The binder covers a patch of strands, loops and helix on the FlgA C-terminal domain-containing flagellar basal body P-ring formation protein of Leptospira interrogans, a surface that mixes charged and hydrophobic side chains. The binder is a 120-residue nanobody, and residues are numbered sequentially along each chain, not by an antibody scheme. All structures and outcomes here are computed, not measured.

Target sequence: MHIDWTIKDSKHEKVLSTFRIFSKGRDFIPEAVVRSVSKILASIPPSGSVLKVKDEDLIVNVGALDGLKKGSKIQIYNSSGKSGEATIEEIDYFLSRAVPDNGINGLKTISEGDRIFWKR

Starting nanobody: EVQLVESGGGVVQPGGSLRLSCAASGFTLSGSRTYWYRQAAGIERELIARIMASGSPDYVDSVKGRFTISRDNSENTMYLQMNSLRAEDTGLYYCAKPNGDYFFDREKIWGQGTLVTVSS

Structure prediction before any mutation:
């Protein structure tokens, strides 16, 4: 059995991604749901937000459940463009502490609510 | 008991130099990152320099090239050498260390501060 997913632009004019999930046995629907969620998340660029800017680091609302680990690099953006780069130093399931790559001066261009992105 | 005691503040003319000391007790400096902060009248404390457990220093732009952070592990003392002092460097200078868990908004352990006055 299978489930087909199509992810579209919110304006309904453009298909962004398509994929098929296969599952077998009596637990097809629960297994297919879990595998579909994983595939959907993999097809959307990973992102998060800066929750807090502290004196020497920042707290972000993404963690190990989002595929981050200690040493992961993140890119930080505001409405004017790239506001910084940082590295994950401590990680929890859904929160992380990151340190700007250019030292404590990198914090001056980063604000709460800035968007973060990283590569899987 | 963890304590930090600053000393070496005073009055100096613009362009002058001072060396601040931070004597630590109850913990080992070589095993912890430690900080220098300053506070001018009417504004919040600002981080100006830090030294990592590894000994690597980091500075804000406003003091970079003029201030040097260092430590003497045998005396368990951290120093801030301040050169080319300016009127805007006037303020109360504090050393600090982390208070355990950095992951959330935990307060730092602070010294009492030492006053630096740069005036002609």

At the start, binder R33, Y35 and R50 gather around target loop residue E56, and binder Y37 and K108 engage the neighbouring D55. Binder L47 and the stretch from D58 to D61 meet the target's helical I104 and N105. In CDR3, binder F103 lies across target E90, I91, D92, S96 and R97. This design is the first lead.

With R33→H/R50→Y in round 1, the binder likely ranks below the current lead. Both arginines, in CDR1 and CDR2 respectively, form salt bridges with target E56. The replacements remove positive charge opposite an acidic loop and substitute rigid rings for flexible chains. Either change could matter, but the variant cannot be placed reliably, so its contacts are unknown.

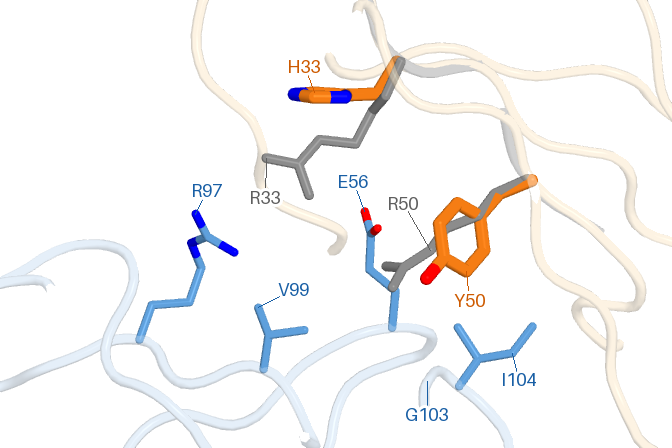
R33→H/R50→Y overlaid on the earlier pose near target E56, R97 and I104, with old side chains gray, new ones orange and target residues blue. The close-ups each come from a single predicted structure, whose polar contacts are dashed; a bond that most other predictions lack is treated as absent in the text.

Incorporating R50→K/D105→Y in round 2 is predicted to leave affinity about the same. Binder K50 still rests against target I104 but trades the E56 salt bridge for a hydrogen bond to that residue's backbone. Binder Y105 gives up the aspartate's salt bridge with target K52, and binder Y35 loses its hydrogen bond to target E56. These polar links appear dispensable, and the lead is unchanged.

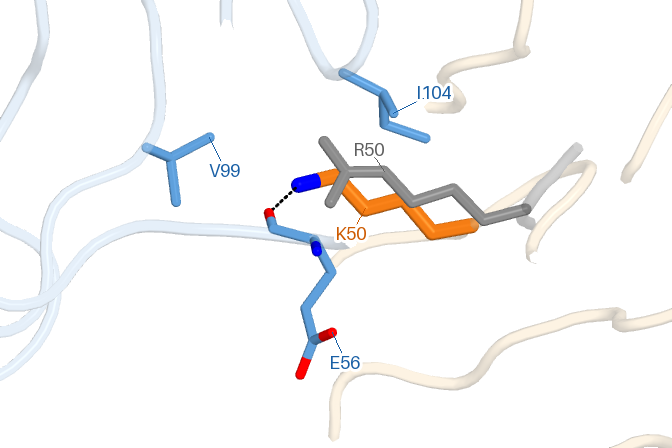
R50→K beside target E56, V99 and I104.

Round 3 tests the mutant M52→F, and predicted binding is preserved. The CDR2 methionine has no stable contact, and the phenylalanine only grazes target E89, probably burying too little surface to matter. The mutation is not kept.

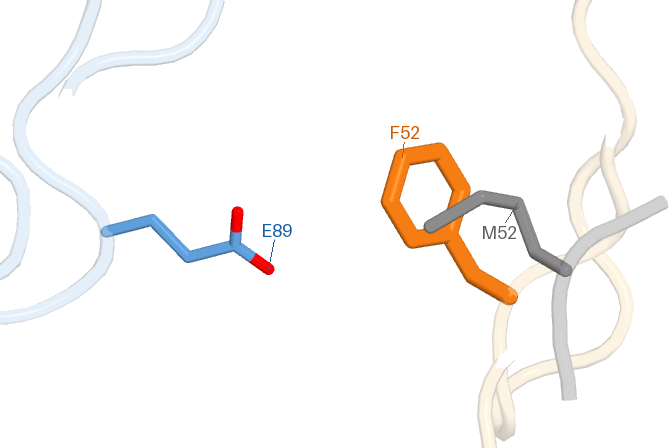
M52→F beside target E89.

Given D58→V/Y59→S in round 4, the variant is expected to fall far short of the current lead. In CDR2, D58 sits against target G103 and I104 and hydrogen-bonds to the I104 backbone, while the binder Y59 backbone bonds to target N105. Valine has no side-chain acceptor for a backbone amide, a plausible cost, although no dependable pose emerges and the two mutations cannot be separated.

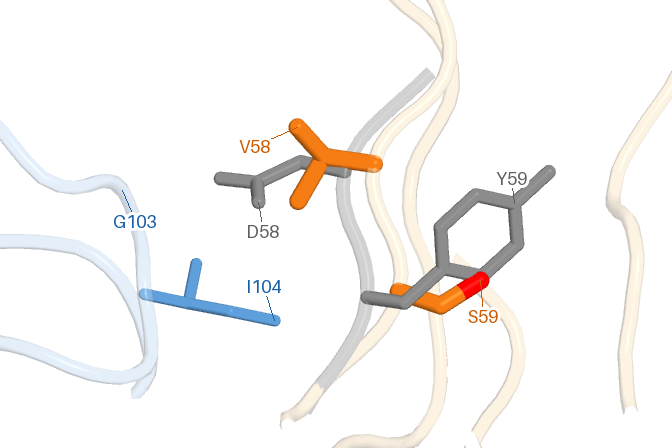
D58→V/Y59→S overlaid on the earlier pose, with target G103 and I104.

In round 5, the complex with the binder bearing F103→M/F104→R is likely about as tight as with the current lead. Binder M103 retains only target D92 from the phenylalanine's broad footprint. Binder R104 loses both a backbone hydrogen bond to target K54 and contact with target L95. The contacts do not explain why these losses are tolerated, and the starting design remains the lead.

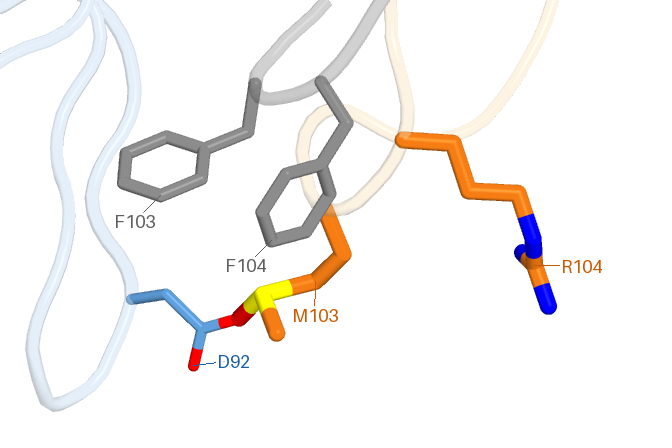
F103→M/F104→R near target D92, with the old binder overlaid on the new pose.

With Y35→R/D58→R in round 6, the binder likely ranks below the current lead. Binder Y35 touches and hydrogen-bonds to target E56, and binder D58 bonds to the target I104 backbone. The variant's placement is uncertain. Losing the ring may hurt, as may exchanging a short acceptor for a long, positive donor.

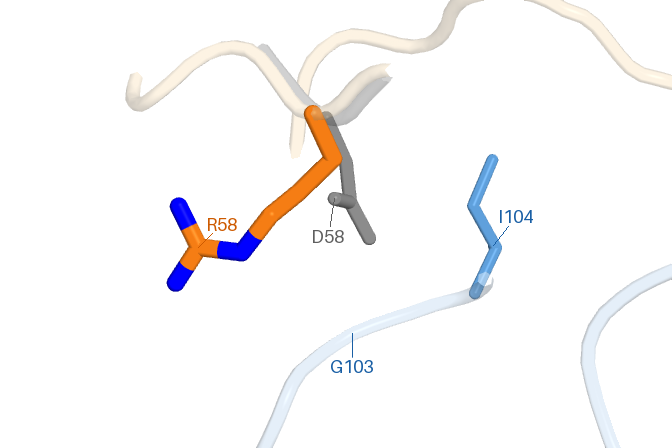
D58→R overlaid on the earlier pose, with target G103 and I104.

Incorporating F104→A/R106→F in round 7 is predicted to boost affinity. Binder F104 touches target L95 and bonds through its backbone to target K54, whereas alanine only brushes target I59 and L95. Binder position 106, previously without a stable partner, now lays a ring against target K52, K54 and I59. Isoleucine and the aliphatic stems of lysines suit an aromatic group, so relocating the CDR3 ring plausibly helps, though neither mutation is tested alone. Elsewhere, binder R33 gains a salt bridge with target E90 and contact with R97, binder M52 reaches target V99, and binder R50 loses its salt bridge with target E56. This variant becomes the lead.

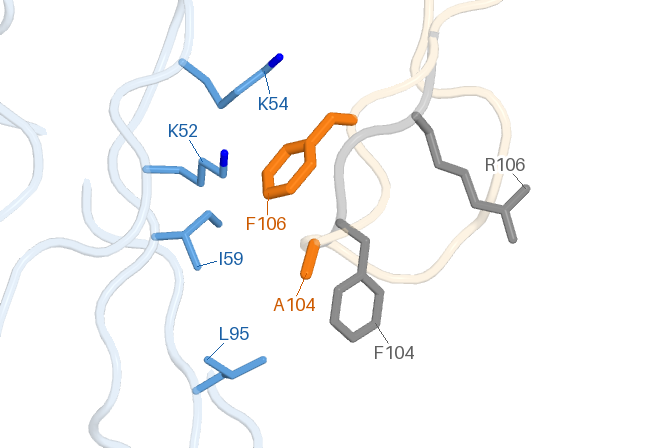
F104→A/R106→F among target K52, K54, I59 and L95.

Round 8 tests the mutant S32→Y/D58→E, and predicted binding is diminished. Binder S32 in CDR1 has no lasting contact, while binder D58 holds the target I104 backbone. The added bulk or the longer acid may be responsible, but the pose is too uncertain to tell.

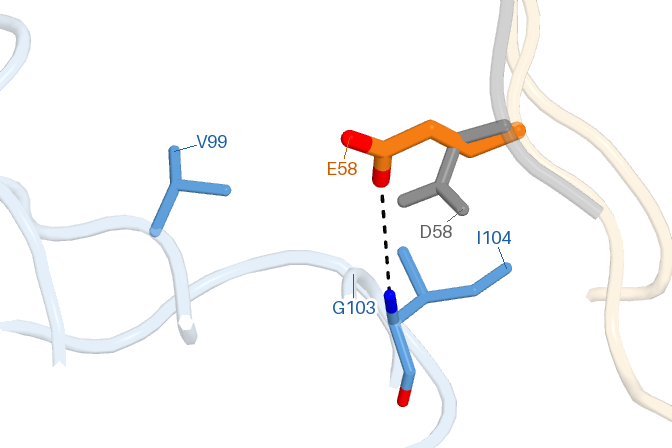
D58→E near target V99, G103 and I104.

Given Y102→R/F103→P in round 9, the variant is expected to surpass the current lead. Binder R102 forms a salt bridge with target D92, where tyrosine offered packing and a hydrogen bond. Binder P103 keeps the phenylalanine's contacts with target E90 to D92 and L95 to R97, losing only I59. A positive charge suits this acidic stretch and proline may stiffen CDR3, though their shares are unresolved. The gain comes despite binder D101 approaching the like-charged target E90 and binder M52 leaving target V99. Both mutations are carried forward.

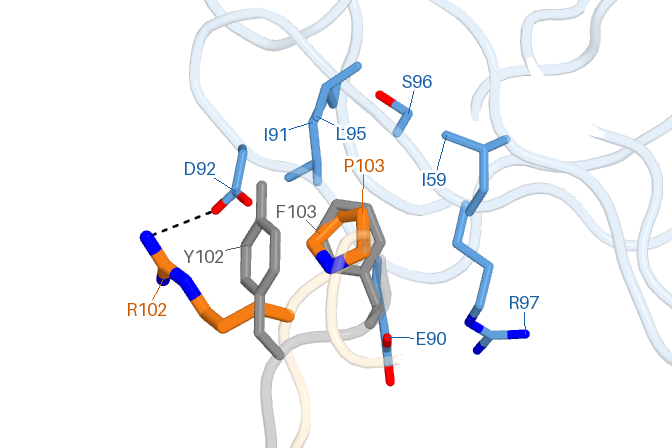
Y102→R/F103→P with target I59, E90 to D92 and L95 to R97.

With R33→Y/K108→R in round 10, the binder likely ranks far below the current lead. In the lead, binder R33 pairs with target E90 and leans on R97, and binder K108 pairs with target E56. No reliable pose is found for the variant. Because K108→R conserves charge, the loss of R33 is the more likely cause.

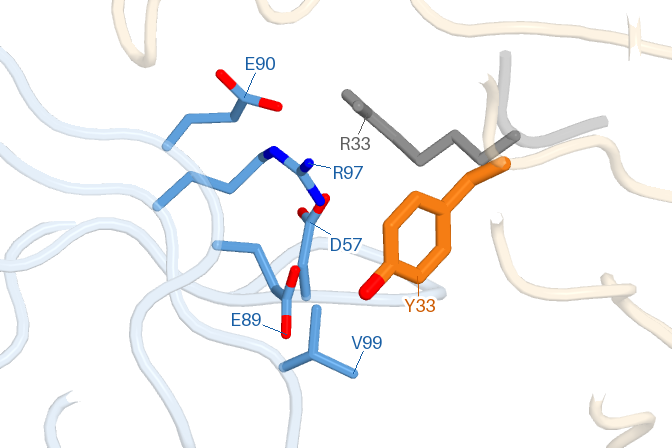
R33→Y near target D57, E89, E90 and R97.

Incorporating R33→G/D58→E in round 11 is predicted to reduce affinity sharply. Glycine removes the side chain that reaches target E90 and R97, and glutamate lengthens the one beside target I104. The new contacts cannot be assigned, but the drop exceeds that of round 8, which shares D58→E, again suggesting a role for binder R33.

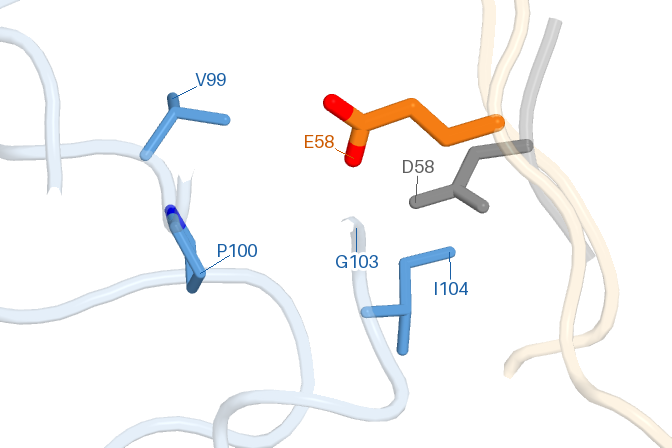
D58→E with target V99, P100, G103 and I104.

Round 12 tests the mutant R50→W/R102→Y, and predicted binding is greatly diminished. Binder R50 touches target I104 and bonds to the target E56 backbone, in a space that may not accept tryptophan. Restoring tyrosine at binder position 102 also removes the charge paired with target D92. Without a trustworthy pose, both explanations remain inferences.

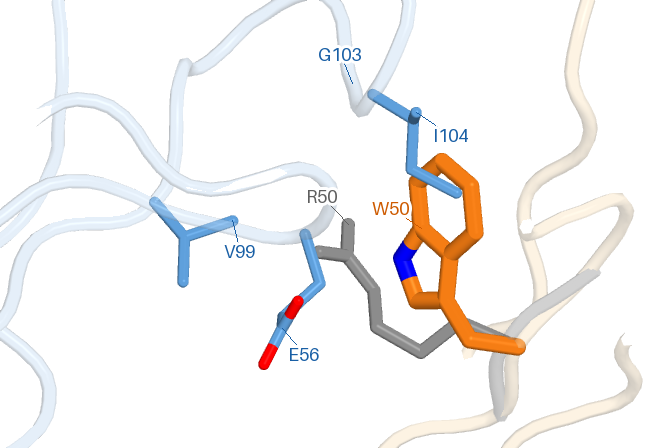
R50→W overlaid on the earlier pose, with target E56, V99, G103 and I104.

Given R33→Y/D58→S in round 13, the variant is expected to fall far short of the current lead. It loses the positive charge facing target E90 and shortens the side chain bonded to the target I104 backbone. Its placement is unresolved, and it may be weakened at both sites at once.

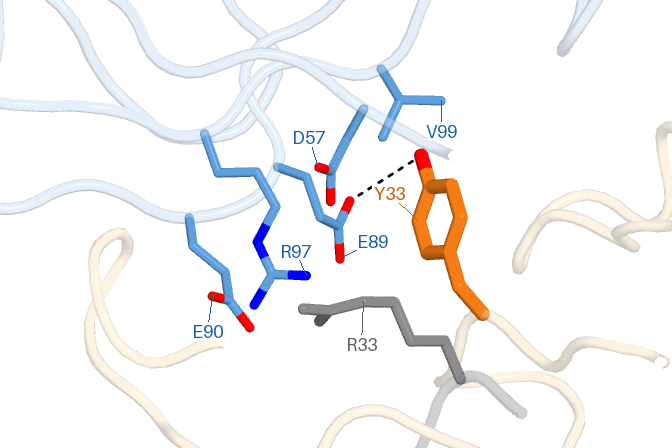
R33→Y with target D57, E89, E90, R97 and V99.

In round 14, the complex with the binder bearing R33→Q/D101→F is likely looser than with the current lead. Binder Q33 hydrogen-bonds to target D57 and touches E89, in place of the salt bridge with E90. Binder F101 replaces an acid near target E90 and spreads over target I59, E90 to D92 and L95 to R97. The pose shifts, adding links to target K54, R97 and V99 but breaking those from binder Y37 to target D55 and binder Y59 to target N105. Broad new packing apparently fails to offset what is lost.

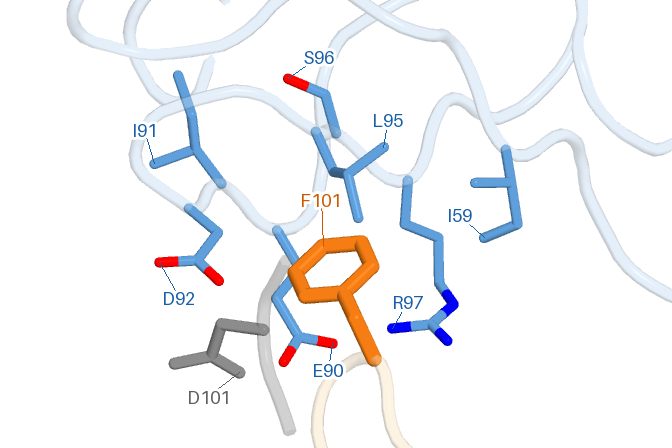
D101→F near target I59, E90 to D92 and L95 to R97, with the old binder overlaid on the new pose.

With D58→E alone in round 15, the binder likely ranks below the current lead. Glutamate keeps the contacts with target G103 and I104, including the backbone hydrogen bond. Binder R50 even gains a salt bridge with target D57, and the CDR3 backbone gains hydrogen bonds to target R97. The contacts do not account for the decline, although the longer side chain may fit with more strain.

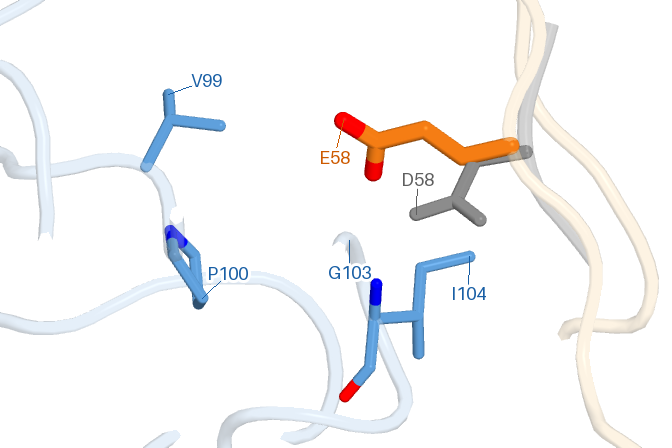
D58→E beside target V99, P100, G103 and I104.

Incorporating R50→F/D101→R in round 16 is predicted to reduce affinity greatly. Reversing the charge of binder D101 should in principle suit nearby target E90, but phenylalanine cannot reproduce the hydrogen bond from binder R50 to the target E56 backbone. As with tyrosine and tryptophan at this position, no secure pose results, which points to a poor fit for rings, though each is accompanied by another mutation.

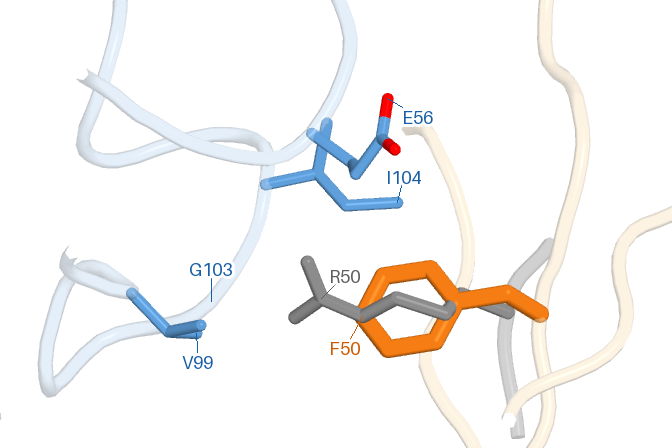
R50→F overlaid on the earlier pose, with target E56, V99, G103 and I104.

Round 17 tests the mutant D58→G/F106→I, and predicted binding is strongly diminished. Glycine has no side chain to bond to the target I104 backbone, and isoleucine offers less surface than the ring lying on target K54 and I59. Either could contribute, and the variant's contacts remain undetermined.

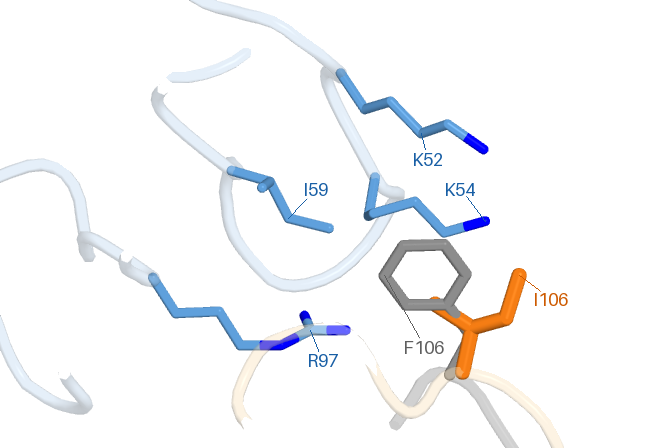
F106→I near target K52, K54, I59 and R97.

Given Y35→F in round 18, the variant is expected to surpass the current lead. In that lead, binder Y35 touches target E56 without its original hydrogen bond, and phenylalanine keeps the contact. Removing a hydroxyl with no partner on the target may make the ring easier to bury. Binder R33 also exchanges its salt bridge with target E90 for one with D57, nearing the like-charged K54, and binder D101 no longer sits close to target E90. The mutation is adopted.

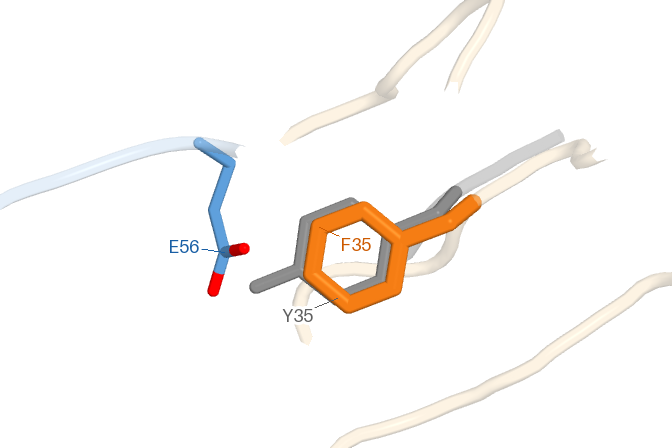
Y35→F beside target E56.

In round 19, the complex with the binder bearing D58→S is likely looser than with the current lead. Serine retains the contact and backbone hydrogen bond with target I104 and also touches G103. Binder R33 and R50 regain salt bridges with target E90 and E56, respectively, but R33 stops leaning on target R97 and binder D61 loses its backbone bond to target N105. These mixed changes give no clear cause, although a neutral hydroxyl may hold the backbone less firmly than a carboxylate.

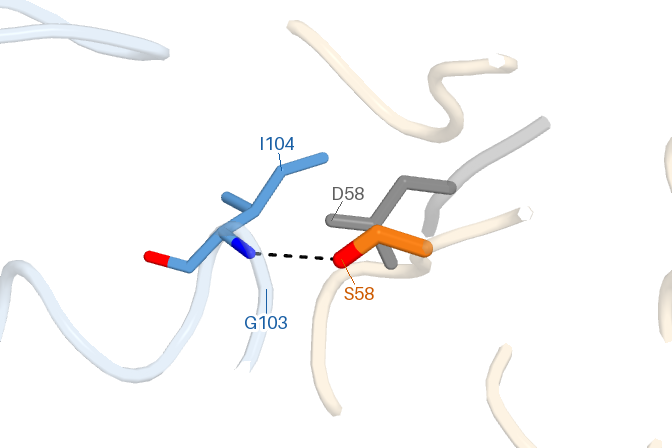
D58→S beside target G103 and I104.

The best design is the lead from round 18, carrying Y35→F/Y102→R/F103→P/F104→A/R106→F. It is predicted to bind far better than the starting nanobody, and its interface is modelled with confidence.

Final sequence: EVQLVESGGGVVQPGGSLRLSCAASGFTLSGSRTFWYRQAAGIERELIARIMASGSPDYVDSVKGRFTISRDNSENTMYLQMNSLRAEDTGLYYCAKPNGDRPADFEKIWGQGTLVTVSS

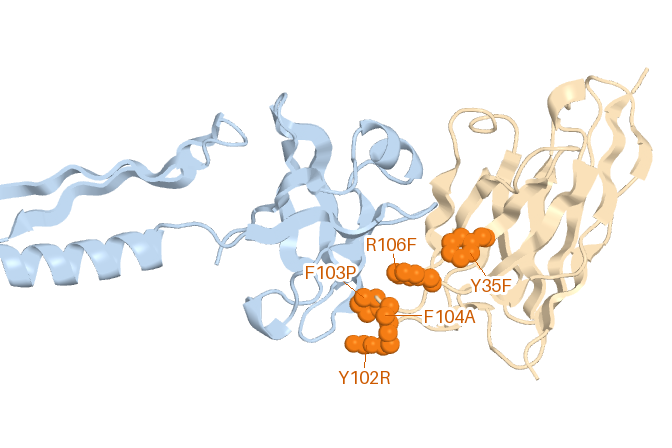
The whole final complex, with the target pale blue, the binder pale orange and side chains that differ from the start as orange spheres.

Against this target, the predictions favor positive charge opposite the acidic patches: binder R33 at target E56 and D57, binder K108 at target E56, and binder R102 at target E90 and D92. They favor nonpolar packing alongside, with binder F35 on target E56, binder P103 across the strands, and binder F106, paired with a small A104, on target K54 and I59. The best design also retains binder Y37 and L47 at target D55, and binder Y59 and D61 at target N105. Beside target I104, the preferred residues are aspartate at binder position 58, where even glutamate and serine fall short, and a long, flexible, positive side chain at binder position 50. Replacing D58 is best avoided, as are removing R33 and putting an aromatic ring at position 50, though these last two cautions rest on paired mutations.